# Fitting a minibinder to the loops and helices of a phosphoesterase

The target is a phosphoesterase, an enzyme that hydrolyses phosphate ester bonds. Its binding site combines largely polar loops with a more hydrophobic helical patch, and the binder is a 64-residue helical miniprotein.

Target sequence: MKLMIASDIHGSAYYCRKMLAAYEREQADRLLLLGDILYHGPRNDLPKEYNPKEVISLLNPMKQEILCVRGNCDTEVDQMVLEFPILADYCFLELNGCSIFASHGHHFNPQSLPMLKEGDILLNGHTHVPANRNMGTYTYMNPGSISIPKENSACGYMTYDGEFLWKDLDGNLLSI

Starting binder sequence: FTRAEVVAHLEVTVDAYFEIFEDDRDIERAVSIYLRHDMREFGIDAEQARTARAYAERRLEARR

Co-folded model of the target and the binder:
Amino acid sequence: MKLMIASDIHGSAYYCRKMLAAYEREQADRLLLLGDILYHGPRNDLPKEYNPKEVISLLNPMKQEILCVRGNCDTEVDQMVLEFPILADYCFLELNGCSIFASHGHHFNPQSLPMLKEGDILLNGHTHVPANRNMGTYTYMNPGSISIPKENSACGYMTYDGEFLWKDLDGNLLSI
Amino acid sequence: FTRAEVVAHLEVTVDAYFEIFEDDRDIERAVSIYLRHDMREFGIDAEQARTARAYAERRLEARR
């Protein structure tokens, strides 16, 4: 199984289309969204082509392929219009013996850890900055933001197919 | 956050809400949804919320 991981779309139809083109190009089996799908949030400038209605129309047709966790910008109103569950506080994935605690990162993050076993991965979005950090007993990973990268990072995503890779929206490998 | 930032943010967000929910035209309810959410998640205090709400509702009414 090949997993694509993306986060923090914040209602950008432009970058959502690029993300879906990347999903098709990667031939991934599932898309994991780490939250903040539709609402831009008061801490962010508007992303390019902010259009939550179009983002809804892009994502709903592929609802069976999407796993999602709730970001701090995701609302019960957003759940009314997205046809896949978006409000889970976290999810836990077991892939080829790799254990992943996935959350948006506003509650569970390196400063407020969930219960992790040695070798587990803590996978967050929220910061809009890609990360791959050995924390000793666990590894911290972050795909960055599809649409609103911070700290001069790229708009990008991650893939997992036996190894974790970080890529920009054109599929170029990033050194993270 | 400044009042101007909160007001501008609410206008954009409520406009998107009305594009999604075409049969809903209740400005006060839409502003309340997002303002309560923003108070909880982003720490907009009650005084900021009160002043921003009044101004945002007036600006939205003037455009709709």

The binder's first helix runs from the target loop around Tyr39 and Pro42 toward target Lys53. Its second helix lies across target Val77, Asn72 and Pro42. Every structure and change in binding here comes from computation, not experiment. Each trial mutates the running best and is compared with it.

## Along the target's Pro42 loop

What does His9→Ile + Tyr17→Asp + Glu22→Trp + Phe42→Glu do to the starting binder?

Result: Predicted binding is far worse, and the starting design stays. The variant cannot be placed reliably, so its contacts are unknown. Plausibly, it suffers from losing His9's hydrogen bonding and Glu22's salt bridge to target Lys53, while putting charges where rings met target Val77 and Pro42.

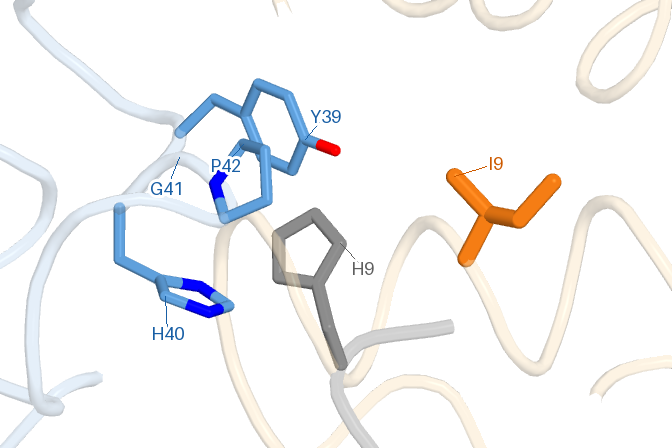
His9→Ile, overlaid on the earlier pose near target Tyr39, His40 and Pro42, with the old side chain gray, the new one orange and target residues blue. Dashes in these pictures mark polar contacts in a single prediction; the discussion ignores those that don't recur across predictions.

How does Phe42→His fare?

Result: The modelled interface improves greatly, and this becomes the running best. Histidine still rests against target Pro42 and Asn72, but now hydrogen-bonds to the Asn72 backbone, while its own backbone bonds to target Arg43. These polar contacts may help, although binder His9 also changes partners.

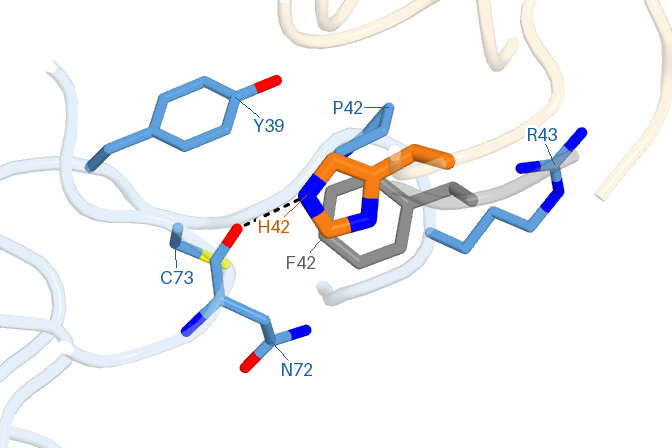
Phe42→His among target Pro42, Arg43, Asn72 and Cys73.

What follows from Phe1→Tyr + Ile20→Ser + Arg29→Ser + Ala30→Phe?

Result: Predicted affinity is much lower. Tyr1 adds hydrogen bonding to target Asp45 and Phe30 reaches target Met80, but Ser20 gives up isoleucine's packing against target Lys53 and Ile56. That lost nonpolar cover may outweigh the gains.

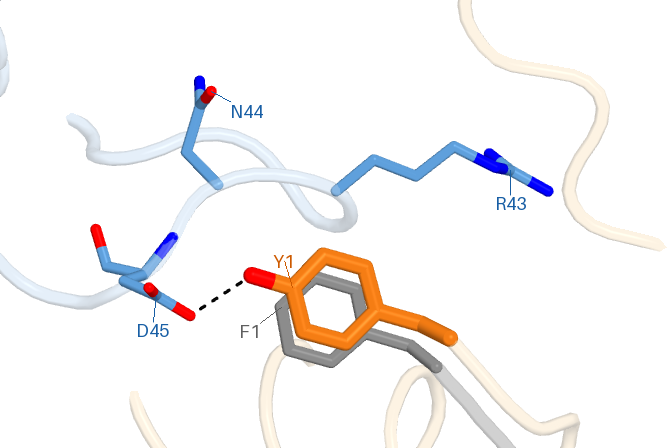
Phe1→Tyr beside target Arg43, Asn44 and Asp45.

## Around the rim

Does Ala52→Val matter?

Result: It is predicted to be neutral, and the Phe42→His design remains the running best. This position, in the binder's third helix, has no lasting contact with the target in either form.

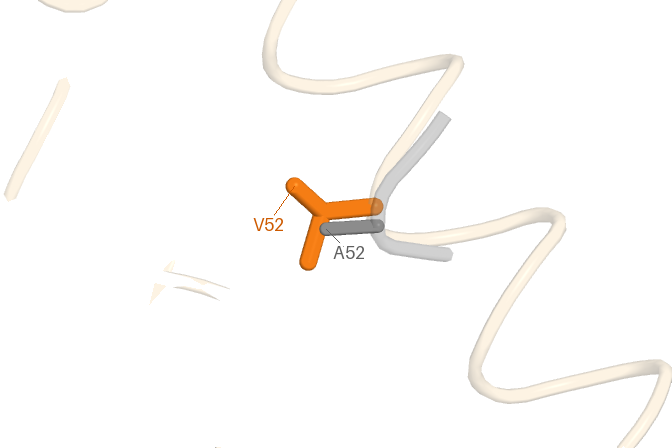
Ala52→Val, with no target residue near enough to show.

What about Asp26→Leu?

Result: Predicted binding is about the same, so the mutation is set aside. The aspartate in the second helix had no steady partner, and leucine only grazes target Met80.

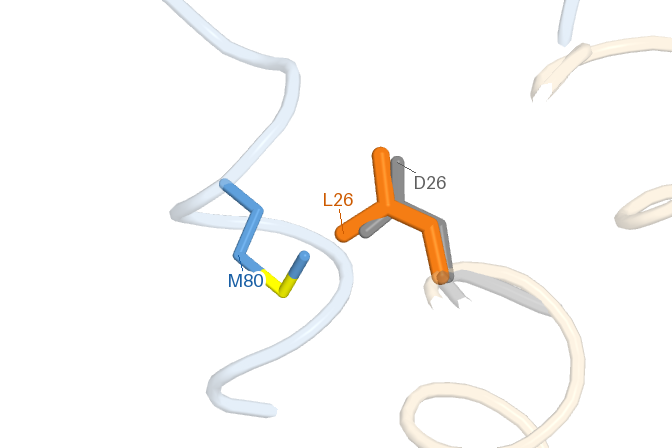
Asp26→Leu near target Met80.

## From target His40 to Lys53

What is the effect of Val6→Lys + Ala16→Ser + Glu19→Tyr + Arg29→His?

Result: The modelled interface deteriorates. Ser16 trades alanine's packing against target Pro52 for a hydrogen bond to target Tyr39, perhaps a poor exchange for a hydroxyl that must shed water. Tyr19 keeps the backbone bond to target Lys53, and positions 6 and 29 make little contact before or after.

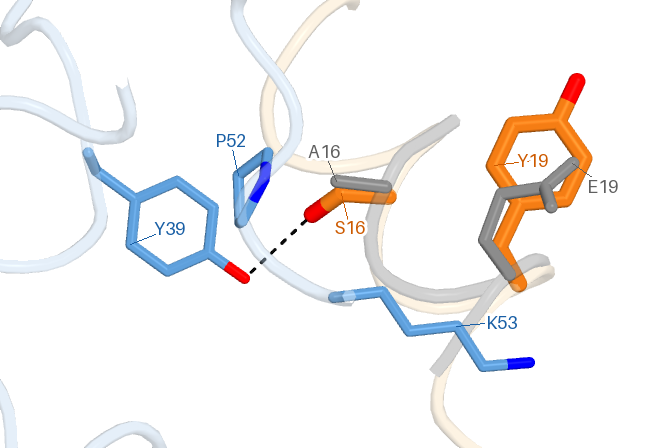
Glu19→Tyr + Ala16→Ser with target Tyr39, Pro52 and Lys53.

How does the binder respond to His9→Arg?

Result: Predicted affinity is essentially unchanged, and the running best stands. Arginine forms a salt bridge with target Asp45 but loses histidine's hydrogen bond to the target Pro42 backbone. The gain and loss may cancel.

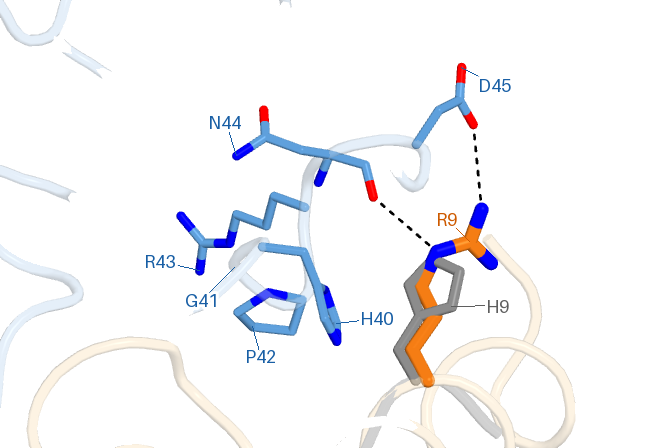
His9→Arg along the target loop from His40 to Asp45.

What happens with Glu19→Ala?

Result: The change is predicted to be neutral and is not kept. This residue bonds to target Lys53 through its backbone, which alanine supplies just as well.

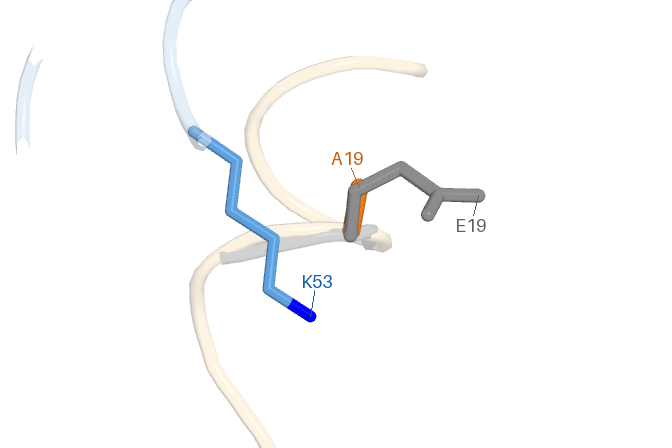
Glu19→Ala next to target Lys53.

## The target's Val77 patch and Pro52

Does Ile33→Leu shift anything?

Result: The variant is predicted to bind about equally well, so isoleucine stays. Both side chains sit against target Val77, as suits nonpolar groups of the same size.

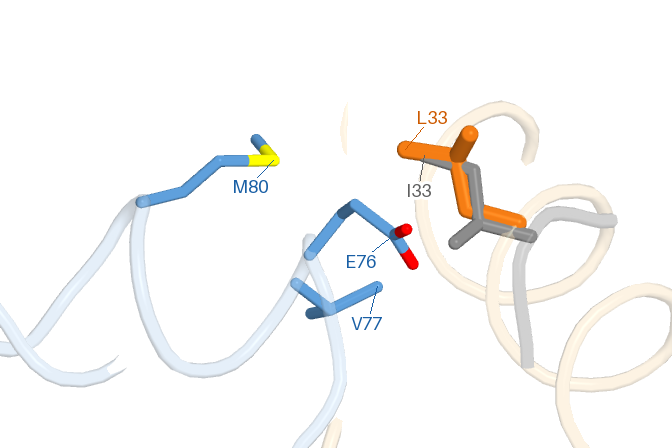
Ile33→Leu facing target Glu76, Val77 and Met80.

What comes of Ala16→Met + Phe21→Ile + Arg29→Trp + Ile33→Gln?

Result: The set is predicted to impair binding severely. Trp29 gains contact with target Glu76, Val77 and Met80, and Met16 still meets target Pro52. However, Ile21 loses the ring's reach to target Val77 and Val81, and Gln33 only brushes Val77. Disturbed packing on this hydrophobic patch is a likely cost.

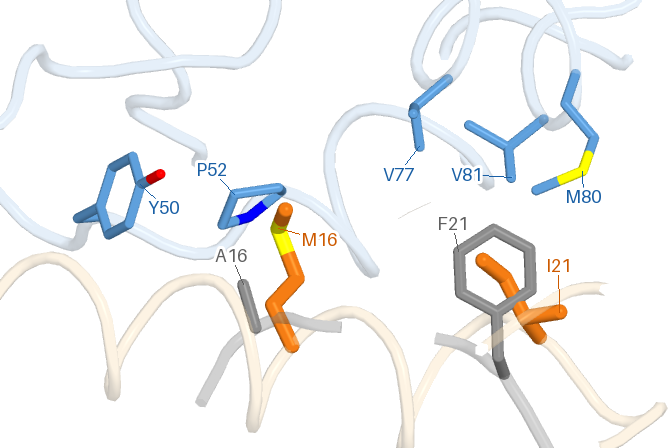
Phe21→Ile + Ala16→Met with target Pro52, Val77, Met80 and Val81.

How does Phe1→Leu + Ala16→Leu + Glu19→Lys + Tyr34→Asn turn out?

Result: It is predicted to bind worse. The leucines keep their predecessors' contacts, while Asn34 hydrogen-bonds to target Tyr39 without tyrosine's packing. The missing ring may matter, as may Lys19's positive charge near target Lys53.

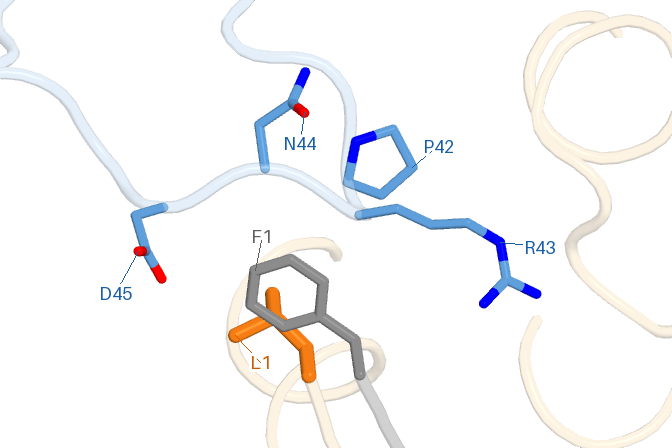
Phe1→Leu beside target Pro42, Arg43, Asn44 and Asp45.

## The target's Asp45 and Asn72 loops

What does Phe1→Ile + His9→Tyr + Leu10→Phe + Val12→Pro bring?

Result: The combination is predicted to be strongly deleterious. Ile1 loses contact with target Arg43 and Asn44, and Tyr9 lacks histidine's bonds to the backbone of target Pro42 and Asn44. Proline, having no backbone NH, may also distort the first helix.

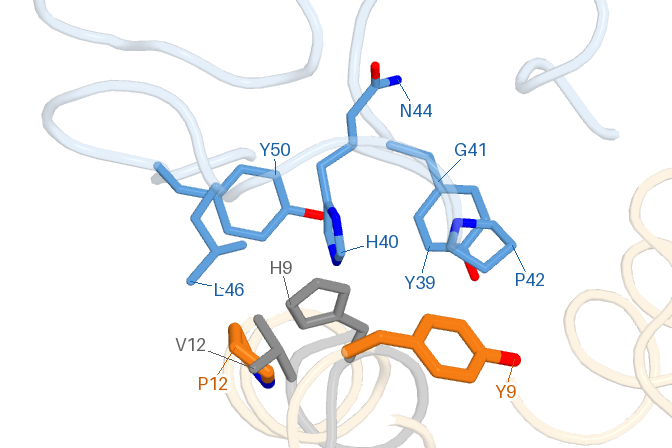
His9→Tyr + Val12→Pro near target His40, Pro42, Leu46 and Tyr50.

Does Gly43→His make a difference?

Result: The modelled interface holds steady, and the Phe42→His design is still the running best. Either residue in this binder loop merely skims target Arg43.

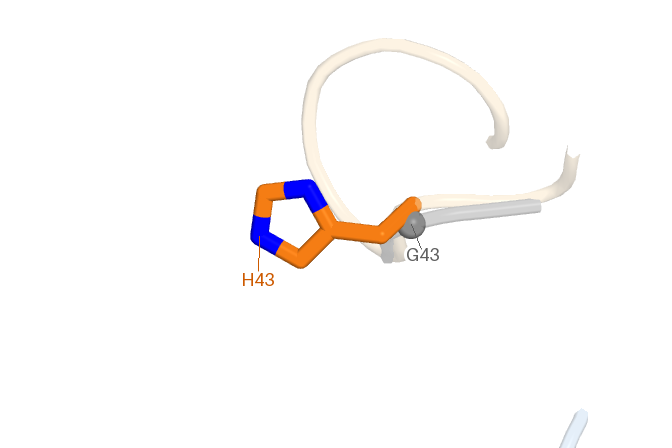
Gly43→His, with no target residue close enough to draw.

What happens with His9→Arg + Asp26→Leu + His42→Phe + Ala52→Val?

Result: Predicted affinity is higher, making this the running best. Arg9 pairs with target Asp45, while Phe42 exchanges the bond to the target Asn72 backbone for packing against target Cys73. Binder Thr13 gains a hydrogen bond to target His40, and binder Glu41 settles against Asn72. Leu26 and Val52 add little or no contact. Three of these mutations looked neutral alone and the fourth reverses an earlier gain, so the effect seems to depend on context, in a way the contacts do not explain.

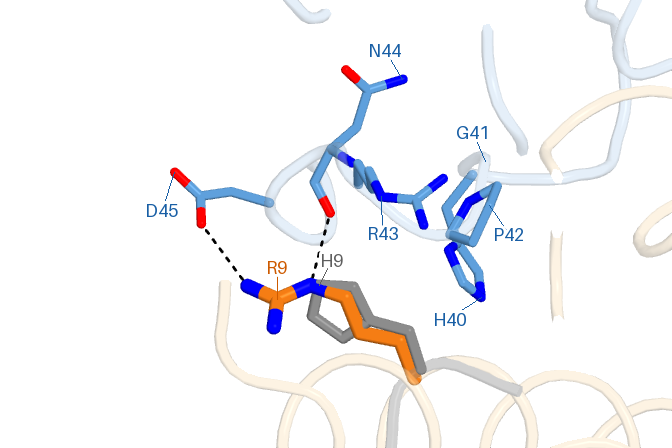
His9→Arg with target His40, Pro42, Asn44 and Asp45.

From there, how does Thr13→Phe + Glu19→Asp + Glu41→Thr + Phe42→His fare?

Result: The modelled interface deteriorates sharply. His42 regains its bond to the target Asn72 backbone, but Phe13 cannot make threonine's hydrogen bond to target His40, and Thr41 scarcely reaches Asn72. Those losses may contribute, and histidine's own effect cannot be separated out.

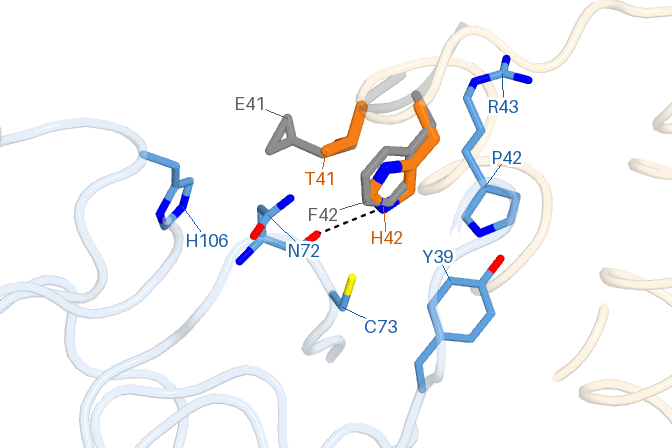
Phe42→His + Glu41→Thr near target Pro42, Arg43, Asn72 and Cys73.

What about Arg9→Asn?

Result: It is predicted to be neutral, so arginine stays. Asparagine loses the salt bridge to target Asp45, but keeps a bond to the target Asn44 backbone and adds one to that of Pro42. The charge pair appears replaceable.

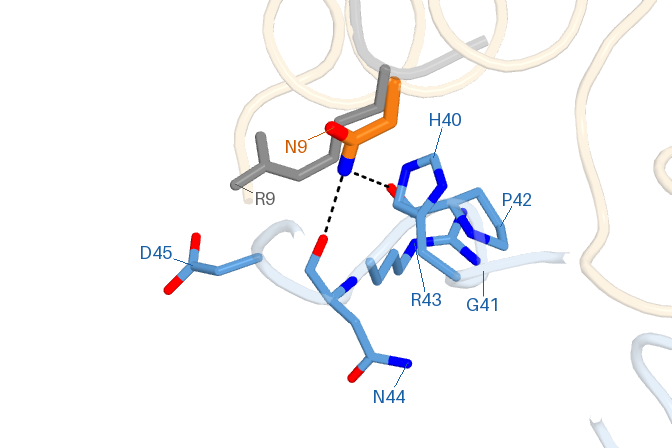
Arg9→Asn along the target loop from His40 to Asp45.

What is the effect of Arg9→Lys + Ile20→Met + Glu41→Asp + Phe42→Trp?

Result: The variant is predicted to bind far worse. Lys9 misses target Asp45, Met20 swaps target Lys53 for Val81, and the shorter Asp41 hardly meets target Asn72. Trp42 keeps phenylalanine's contacts. Since asparagine managed without the salt bridge, altered packing or tryptophan's bulk may matter more.

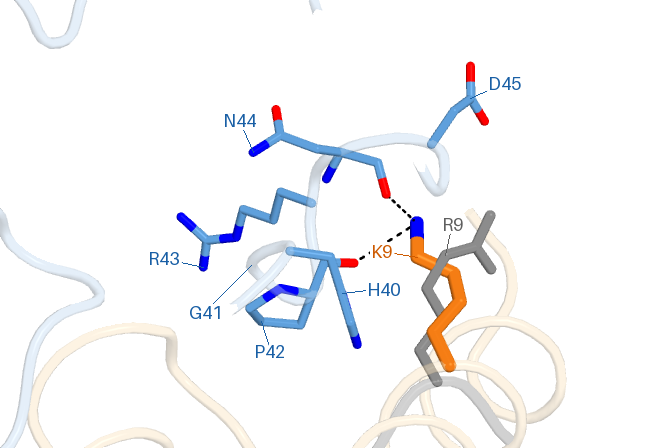
Arg9→Lys beside target His40, Pro42, Asn44 and Asp45.

How does the binder respond to Phe42→Tyr?

Result: Predicted affinity is lower, and phenylalanine stays. Tyrosine hydrogen-bonds to target Asn72 but no longer packs against it or target Cys73, and binder Glu41 also loses its hold on Asn72. The hydroxyl seems to cost more in fit than it repays.

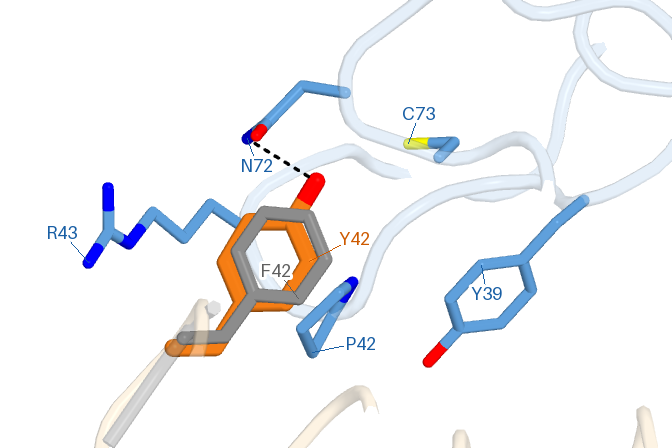
Phe42→Tyr among target Pro42, Arg43, Asn72 and Cys73.

## The whole interface

The best design overall carries His9→Arg + Asp26→Leu + Ala52→Val and is predicted to bind far better than the start.

Final binder sequence: FTRAEVVARLEVTVDAYFEIFEDDRLIERAVSIYLRHDMREFGIDAEQARTVRAYAERRLEARR

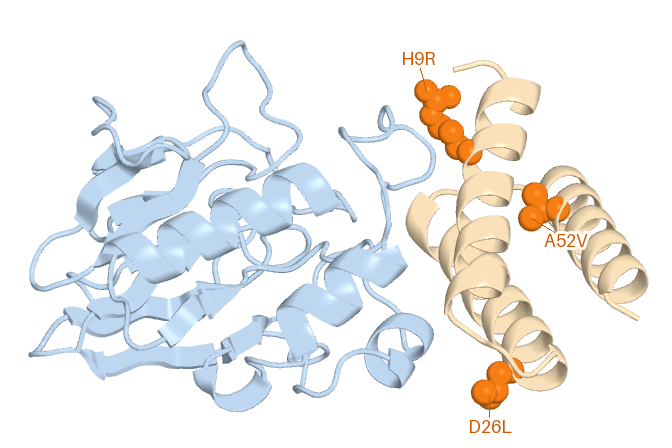
The final complex, with the target pale blue, the binder pale orange and the side chains that differ from the start as orange spheres.

At the target's loops, the predictions favor a hydrogen-bond donor at binder position 9 that reaches the target Asn44 backbone, with histidine, arginine and asparagine performing similarly in single swaps. Binder position 42 suits a compact ring between target Pro42 and Asn72, either histidine or phenylalanine depending on context. The best model also has binder Phe1 against target Arg43, Thr13 bonded to target His40, Tyr34 and Asp38 bonded to target Tyr39, and His37 and Glu41 at target Asn72.

On the target's helices, the predictions favor nonpolar cover: binder Ala16 on target Pro52, Ile20 on target Ile56, and Phe21 with isoleucine or leucine at 33 on target Val77. Binder positions 19, 26, 43 and 52 each tolerated the single mutation tried.

The clearest thing to avoid is tyrosine at binder position 42. With less certainty, because the mutations came in groups, the predictions also disfavor polar residues at 16, 17, 20 and 33, proline in the first helix, and giving up snug packing for an extra hydrogen bond.